Shaping a minibinder against a NYN domain-containing protein

The starting design is a 63-residue helical minibinder that lays its first helix along a NYN domain-containing protein from Thermaceae, with support from its third helix.

Target: MVQRLPFIALGDERVAVFVDGQNLFHALKKRGIFHLDYEKMARALAAPYGRLERRLLVTGVWVEAGGYIRQRRFTDALRYQGWEVVETRVEERPERWVEKESDTALAFHMTEDAIKDRWDILILVSGDGDLAYPVRKLRQMGKRVVVVQFEEFLSHHLKEAADKVVLLDDFLGGRLAEFTYEGAA

Starting design: QDDDDDEERDLRIMFALTLMLFEALDDDEKREEFLDFLRVLAEETTSPDIREFAQTIYDVLSQ

This is the structural model for those sequences.
């Protein structure tokens, strides 16, 4: 008989949220979701596990008229909310380079934080399969890793590497207004 | 363009170095070997980006 254990974790664990900005942005755009409040999402994702103590966003910077100014306001607002924002250049570059640069930044910060013992649980918002190995290493170091993305954009390799998967399809479904600003839905 | 090829190569190297950092955490001998490798890499590379990244990893690993 297979014993099913409910995954209810209410604790005081130290929680980090790392967001792969380009990976998430692509998925959100494909789903027609705009104005997602990253802080509200991060707090809700972390709440079952403990205290949100580390916020990292890796995001691309576009130097286009209007777009750059709006993006600068977005990243500055997140910095005021305690986010570390690692900016990568995306204009006139192949997408594969942007993805690799994002993966490198994420993997490096995951490693550095783990060495410094900055948190117990990582919530990784990305579907990129190249992050599967870093995730497996973090778990070997005693960290727990929750991977978050829409099912359509979640690599099988990353899904298998994580301790838990939270599908944005379910997490945002019916609750999207809670995680957007300006009341758009 | 030659700059584009160098940038792509550097990104691949940086990712590989990060994965090697993870492996170096498992074993003191791997840690010492990787530190020696990073020291040599930082000295001999012609890429400023690779040099800076290697120095950063060295500092992180040696604390």
């Amino acid at each position: 008989m297979v014993q099913r254990l409910p995954f209810i974790a209410l604790g005081d664990e130290r929680v980090a949220v790392f967001v792969d900005g380009q990976n998430l942005f692509h998925a959100l755009k494909k789903r027609g979701i705009f104005h997602l409040d990253y802080e509200k999402m991060a707090r809700a994702l972390a709440a079952p596990y403990g205290r949100l103590e580390r916020r990292l966003l890796v995001t691309g910077v576009w130097v286009e008229a209007g777009g750059y100014i709006r993006q600068r306001r977005f990243t500055d607002a997140l910095r005021y909310q305690g986010w570390e924002v690692v900016e990568t250049r995306v204009e006139e570059r192949p997408e594969r380079w942007v993805e690799k640069e994002s993966d490198t930044a994420l993997a490096f910060h995951m490693t550095e934080d783990a060495i410094k013992d900055r948190w117990d649980i990582l919530i990784l918002v990305s579907g990129d399969g190249d992050l599967a190995y870093p995730v497996r290493k973090l778990r070997q170091m005693g960290k727990r890793v929750v991977v978050v993305q829409f099912e359509e954009f979640l690599s099988h390799h990353l899904k298998e590497a994580a301790d838990k998967v939270v599908l944005l399809d379910d997490f945002l479904g019916g609750r999207l207004a809670e995680f957007t600003y300006e009341g758009a839905a | 363009q030659d700059d584009d090829d160098d940038e792509e190569r550097d990104l691949r190297i940086m990712f590989a170095l990060t994965l090697m950092l993870f492996e170096a955490l498992d074993d003191d001998e791997k840690r010492e070997e990787f530190l020696d490798f990073l020291r040599v890499l930082a000295e001999e590379t012609t890429s400023p980006d690779i040099r800076e990244f290697a120095q950063t990893i060295y500092d992180v690993l040696s604390q």

Along binder helix 1, Glu7 and Leu11 lie against target Trp97, Phe15 meets target Thr104, and Phe22 rests among target Thr111, Pro134 and Met141. Helix 3 covers target Phe108. All structures and binding effects here, however plausible, are computed rather than measured. Changes always name binder residues, and each step is compared with the working design, the best so far.

Problem: Are p.Thr18Leu and p.Phe53Met bad news for binding?

Solution: Yes, predicted binding suffers. Both original residues touch target Phe108, so disturbed packing around that ring may be responsible, but the variant cannot be placed reliably.

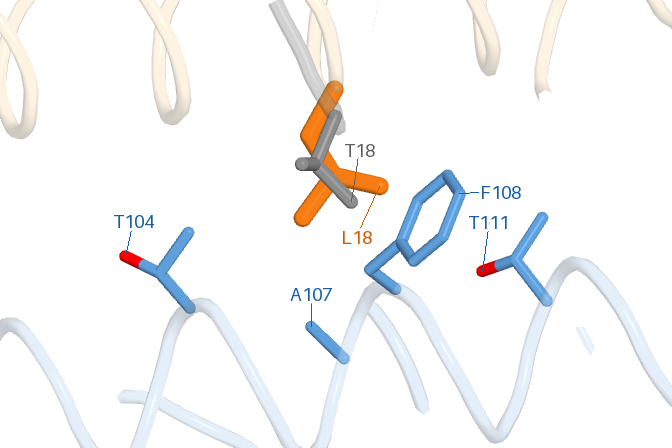
The change p.Thr18Leu near target Ala107 and Phe108, with the old side chain gray, the new one orange and target residues blue. Throughout, dashed lines are the polar contacts of just the one model drawn; a bond that most other predictions lack is treated as absent in the text.

Problem: Does p.Leu11Asn weaken the interaction with the target?

Solution: Yes, it weakens the modelled interaction. Leu11 lies against target Trp97 and Glu101. A polar amide may give up that packing here, though its own contacts are uncertain.

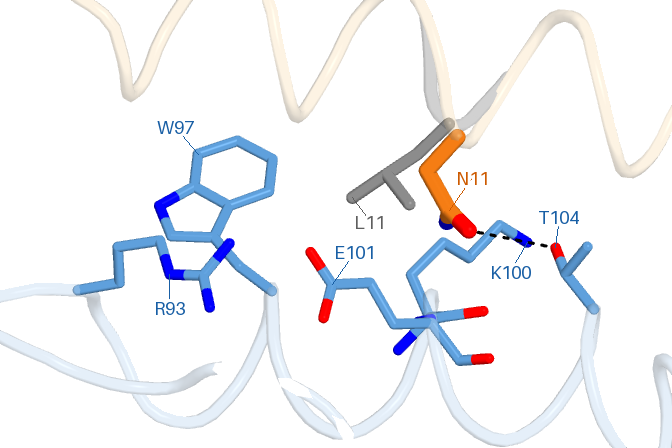
The change p.Leu11Asn near target Trp97 and Glu101.

Problem: What do p.Leu11Met and p.Gln63Ile do to the strength of the complex?

Solution: They are predicted to weaken it. A flexible chain replaces branched leucine beside target Trp97, while the original Gln63 only grazes target Lys116. With no dependable pose, the cause stays open.

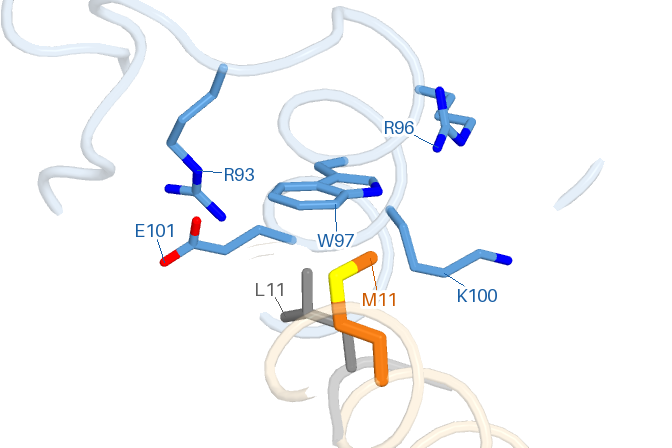
The change p.Leu11Met, overlaid on the earlier pose, near target Trp97 and Glu101.

Problem: Is p.Phe53Gln bad news for binding?

Solution: Yes, computed binding drops. Phe53 meets target Phe108, and polar glutamine is probably a poor substitute for that aromatic contact. Where it would sit is unclear.

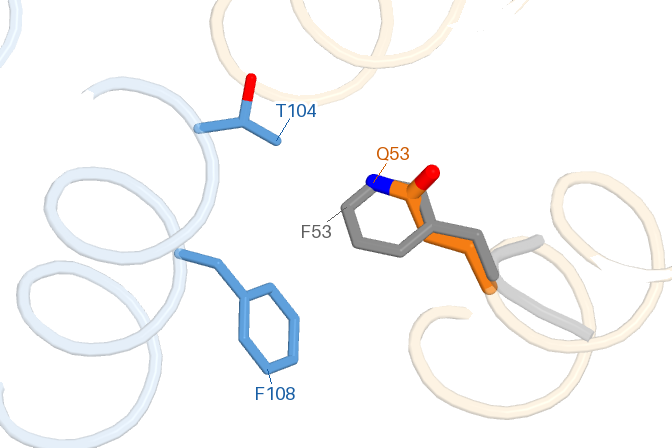
The change p.Phe53Gln, overlaid on the earlier pose, near target Thr104 and Phe108.

Problem: Do p.Leu11Met, p.Phe15Pro and p.Leu19Gln weaken the interaction?

Solution: Yes, the predicted interaction weakens, leaving no trustworthy pose. The original residues line the target from Trp97 to Pro134. Proline may distort helix 1, but its effect is not isolated.

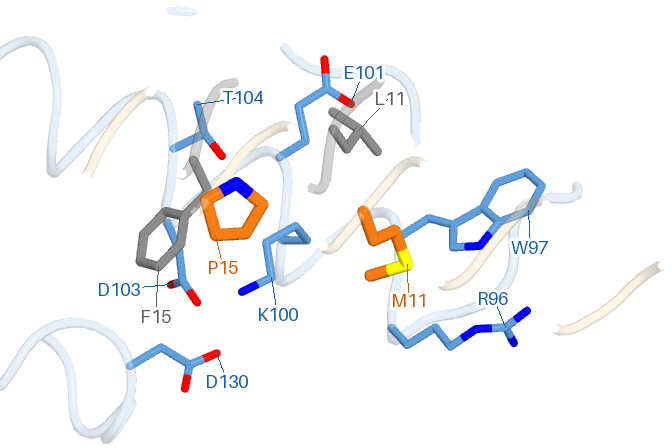
The changes p.Leu11Met and p.Phe15Pro, overlaid on the earlier pose, near target Trp97 and Thr104.

Problem: What do p.Glu7Gln, p.Leu25Ile and p.Asp26Val do to the complex?

Solution: They weaken it in the model. Glu7 and Asp26 form salt bridges with target Arg93 and Lys137, which neutral replacements cannot keep, and Leu25 touches target Ile115 and Met141. The new contacts are unresolved.

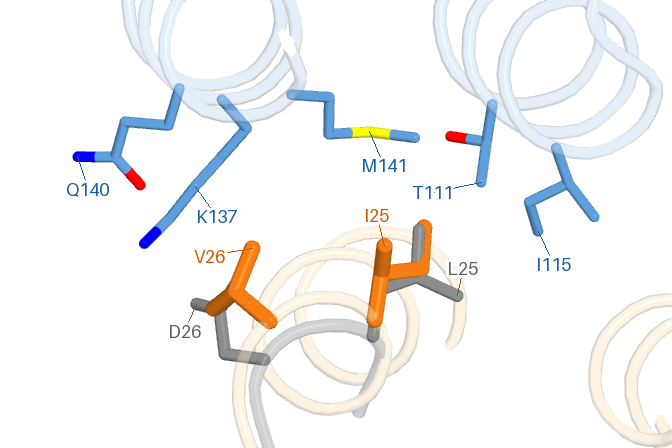
The changes p.Leu25Ile and p.Asp26Val near target Ile115, Lys137 and Met141.

Problem: Are p.Met14Arg and p.Leu19Ser bad news for binding?

Solution: Yes, binding is expected to suffer. Met14 only brushes target Thr104, whereas Leu19 rests on target Tyr133 and Pro134. Small, polar serine may leave those rings uncovered, although the variant's placement is uncertain.

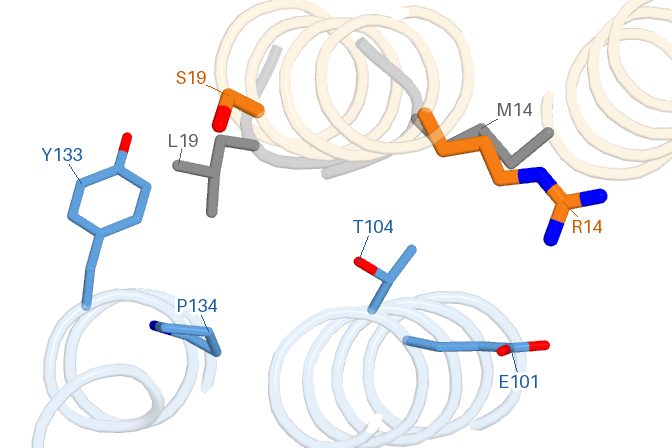
The changes p.Leu19Ser and p.Met14Arg near target Thr104, Tyr133 and Pro134.

Problem: Do p.Glu7Arg and p.Phe22Leu weaken the interaction?

Solution: No, the predicted interaction tightens greatly, and this becomes the working design. Leu22 keeps target Thr111, Pro134 and Lys137, gives up Leu138 and Met141, and adds Tyr133. Arg7 stays on target Trp97 but replaces a salt bridge to target Arg93 with a nearby like charge. Perhaps the smaller leucine seats the helix better, but neither change is tested alone.

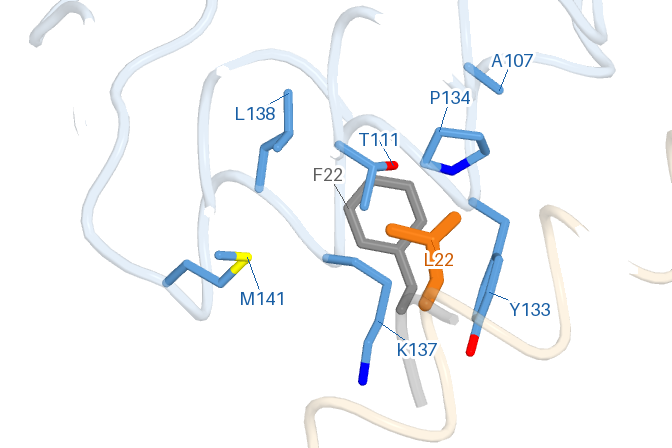
The change p.Phe22Leu near target Thr111, Tyr133, Pro134 and Lys137.

Problem: What do p.Arg7Glu, p.Glu23Tyr and p.Phe53Val do to the complex?

Solution: They sharply reduce its computed strength, and no clear pose emerges. The changes put at risk Arg7's packing with target Trp97, Glu23's hydrogen bond to target Tyr133 and Phe53's contact with target Phe108. Any could matter.

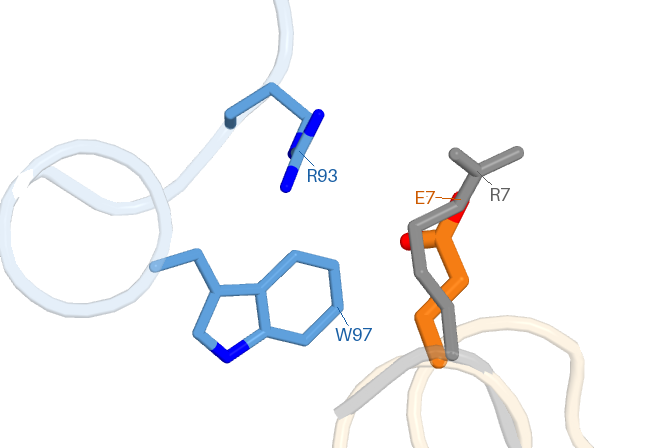
The change p.Arg7Glu, overlaid on the earlier pose, near target Arg93 and Trp97.

Problem: Is p.Leu11Asn bad news for binding in this working design?

Solution: No, good news: predicted binding rises, and the change is kept. Asn11 gives up leucine's contact with target Trp97 but hydrogen-bonds to target Thr104 and the Lys100 backbone. Binder Arg7 also gains a salt bridge to target Glu101. The same change hurts the starting design, so its value appears to depend on Arg7, Leu22 or both.

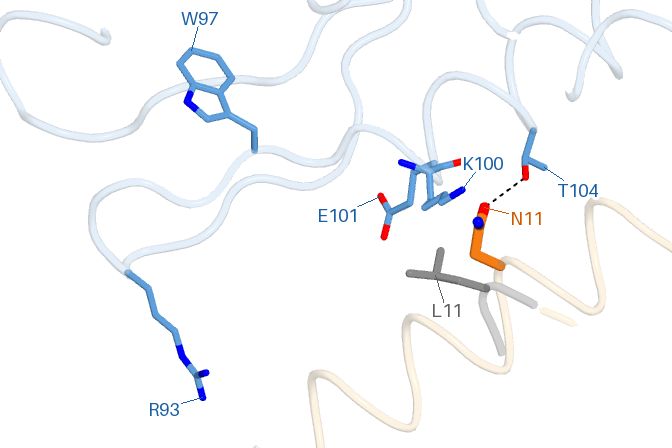
The change p.Leu11Asn near target Lys100, Glu101 and Thr104.

Problem: Do p.Arg7Met and p.Asp26Pro weaken the interaction?

Solution: Yes, the modelled interaction weakens greatly. Met7 still touches target Arg89 but loses arginine's salt bridges to target Glu91 and Glu101, while Pro26 loses the bridge to target Lys137. Removing charge pairs at both ends of the helix is the likely cost.

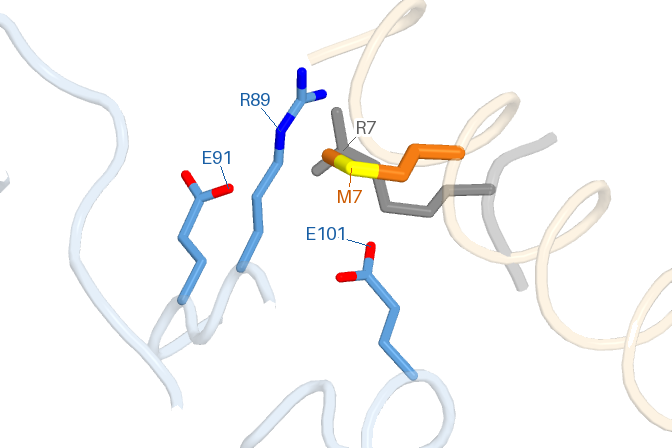
The change p.Arg7Met near target Arg89, Glu91 and Glu101.

Problem: What does p.Phe53Leu do to the strength of the complex?

Solution: It lowers the predicted strength steeply. Leucine still touches target Phe108, so the contacts alone do not explain the drop. The site may need a broad aromatic ring beyond mere hydrophobicity.

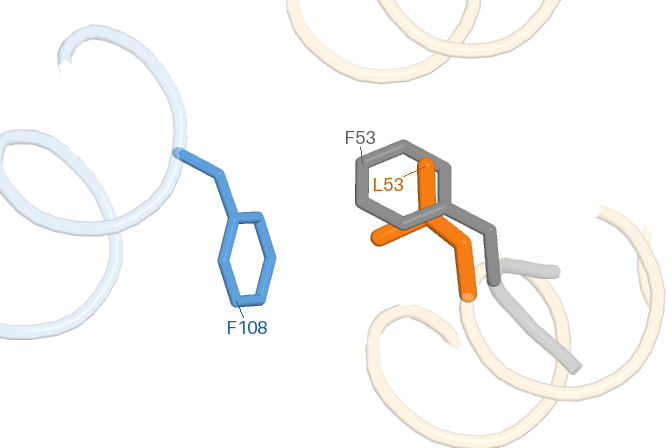
The change p.Phe53Leu beside target Phe108.

Problem: Are p.Asp4Leu, p.Asn11Ser and p.Phe15Met bad news for binding?

Solution: Yes, computed binding suffers badly. Leu4 loses a salt bridge to target Arg93. Ser11 keeps hydrogen bonds to target Lys100 and Thr104 but leaves Glu101, and Met15 loses target Thr104 and Asp130. These losses may add up.

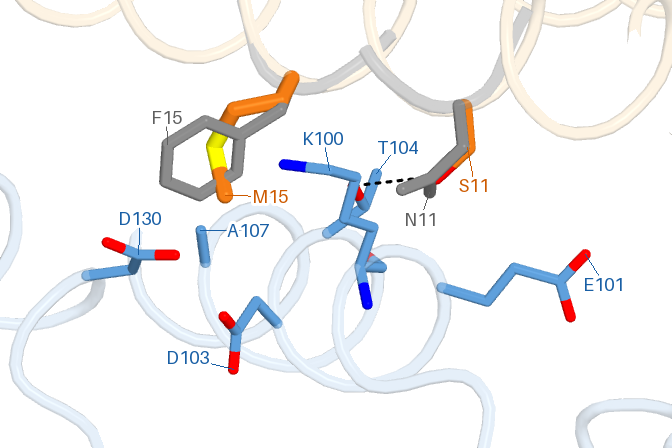
The changes p.Phe15Met and p.Asn11Ser near target Lys100, Asp103 and Thr104.

Problem: Do p.Leu19Glu, p.Leu22Pro and p.Asp49Glu weaken the interaction?

Solution: Yes, the prediction is far weaker, with no reliable placement. Both leucines cover the patch around target Pro134, which probably suits neither a charge nor a helix-breaking proline. Binder Asp49 has no lasting target contact.

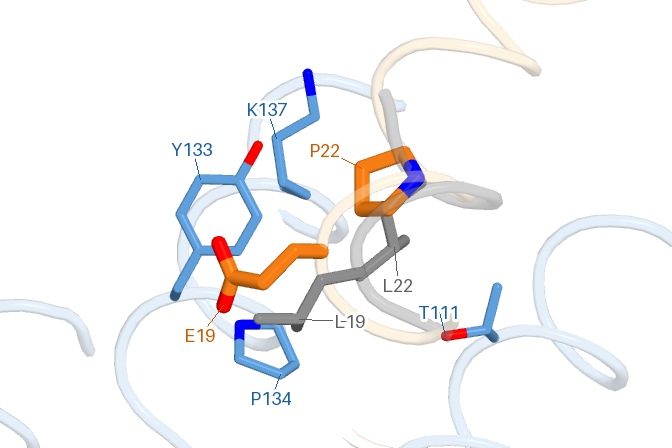
The changes p.Leu22Pro and p.Leu19Glu, overlaid on the earlier pose, near target Tyr133 and Pro134.

Problem: What do p.Arg7Lys, p.Leu21Phe and p.Leu22Met do to the complex?

Solution: They are expected to weaken it greatly. Arg7 pairs with target glutamates, and both leucines meet target Thr111. Charge and hydrophobicity are preserved, which suggests that shape matters, but the new arrangement is undetermined.

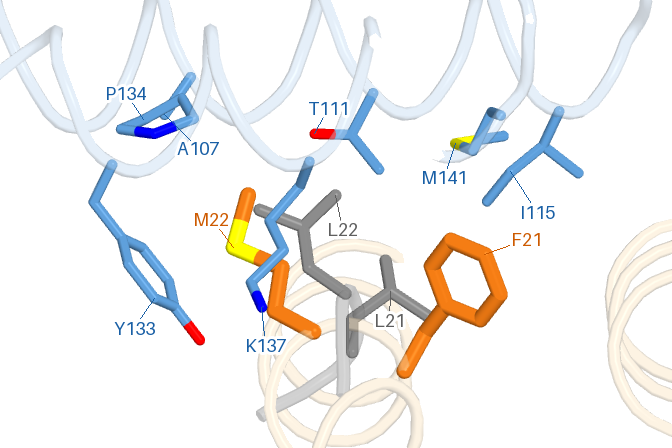
The changes p.Leu22Met and p.Leu21Phe near target Thr111, Ile115 and Pro134.

Problem: Are p.Arg7His, p.Asn11Arg and p.Leu21Ala bad news for binding?

Solution: Yes, predicted binding falls steeply, with no credible pose to inspect. Histidine probably forfeits Arg7's salt bridges, arginine may be too long for Asn11's site, and alanine offers target Thr111 and Ile115 less surface.

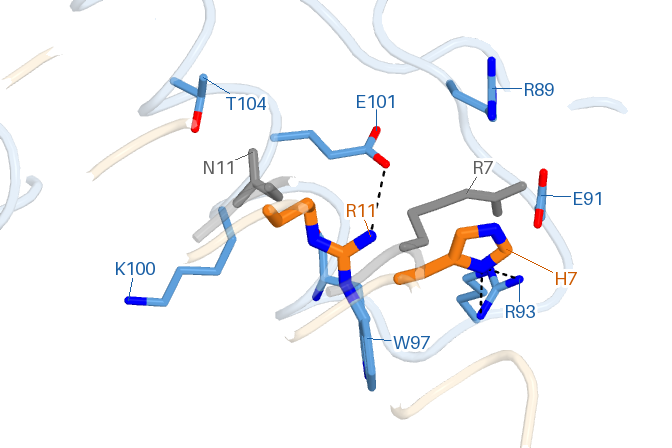
The changes p.Asn11Arg and p.Arg7His near target Glu91, Glu101 and Thr104.

Problem: Do p.Glu8Met, p.Phe15Met and p.Gln55Arg weaken the interaction?

Solution: No, the modelled interaction tightens, and all three are kept. Glu8 has no steady partner in the working design, whereas Met8 lies against target Trp97, plausibly covering its nonpolar ring. Met15 retains target Asp103, Thr104 and Ala107 but loses Asp130, and binder position 55 makes no steady contact either way. No single change can be credited.

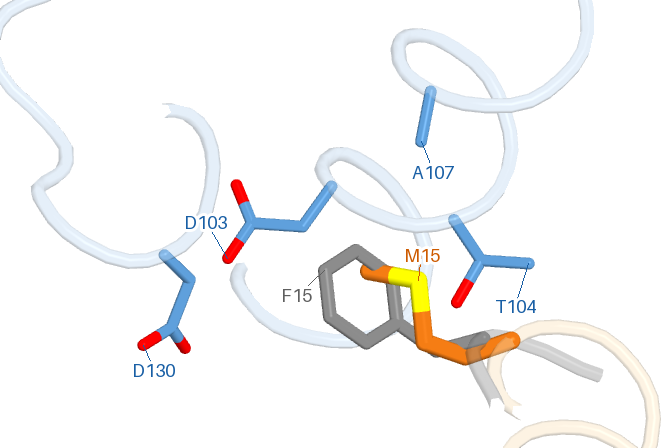
The change p.Phe15Met near target Asp103, Thr104 and Ala107.

The best design overall carries p.Glu7Arg, p.Glu8Met, p.Leu11Asn, p.Phe15Met, p.Phe22Leu and p.Gln55Arg. It is predicted to bind far better than the start, with a confidently modelled interface.

Final design: QDDDDDRMRDNRIMMALTLMLLEALDDDEKREEFLDFLRVLAEETTSPDIREFARTIYDVLSQ

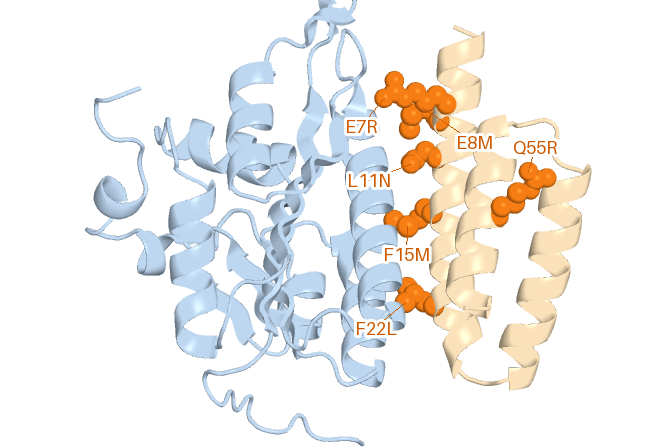
The whole final complex, with the target pale blue, the binder pale orange and side chains that differ from the start as orange spheres.

The predictions favor a first helix with a largely nonpolar face and charge pairs at its ends: binder Asp4, Arg7 and Asp26 against target Arg93, Glu101 and Lys137, respectively. With Arg7 and Leu22 present, they favor a short amide at binder position 11, hydrogen-bonded to target Thr104 and the Lys100 backbone.

For packing, the favored design places methionines at 8 and 15 against target Trp97 and Ala107, and leucines at 19, 21, 22 and 25 across target Thr111, Ile115, Tyr133, Pro134 and Met141. On helix 3, the predictions favor aromatic Phe53 against target Phe108, where even leucine falls well short. They disfavor variants that put proline in helix 1, make position 19 polar or strip the charges from both ends of that helix, although these lessons come from combined changes.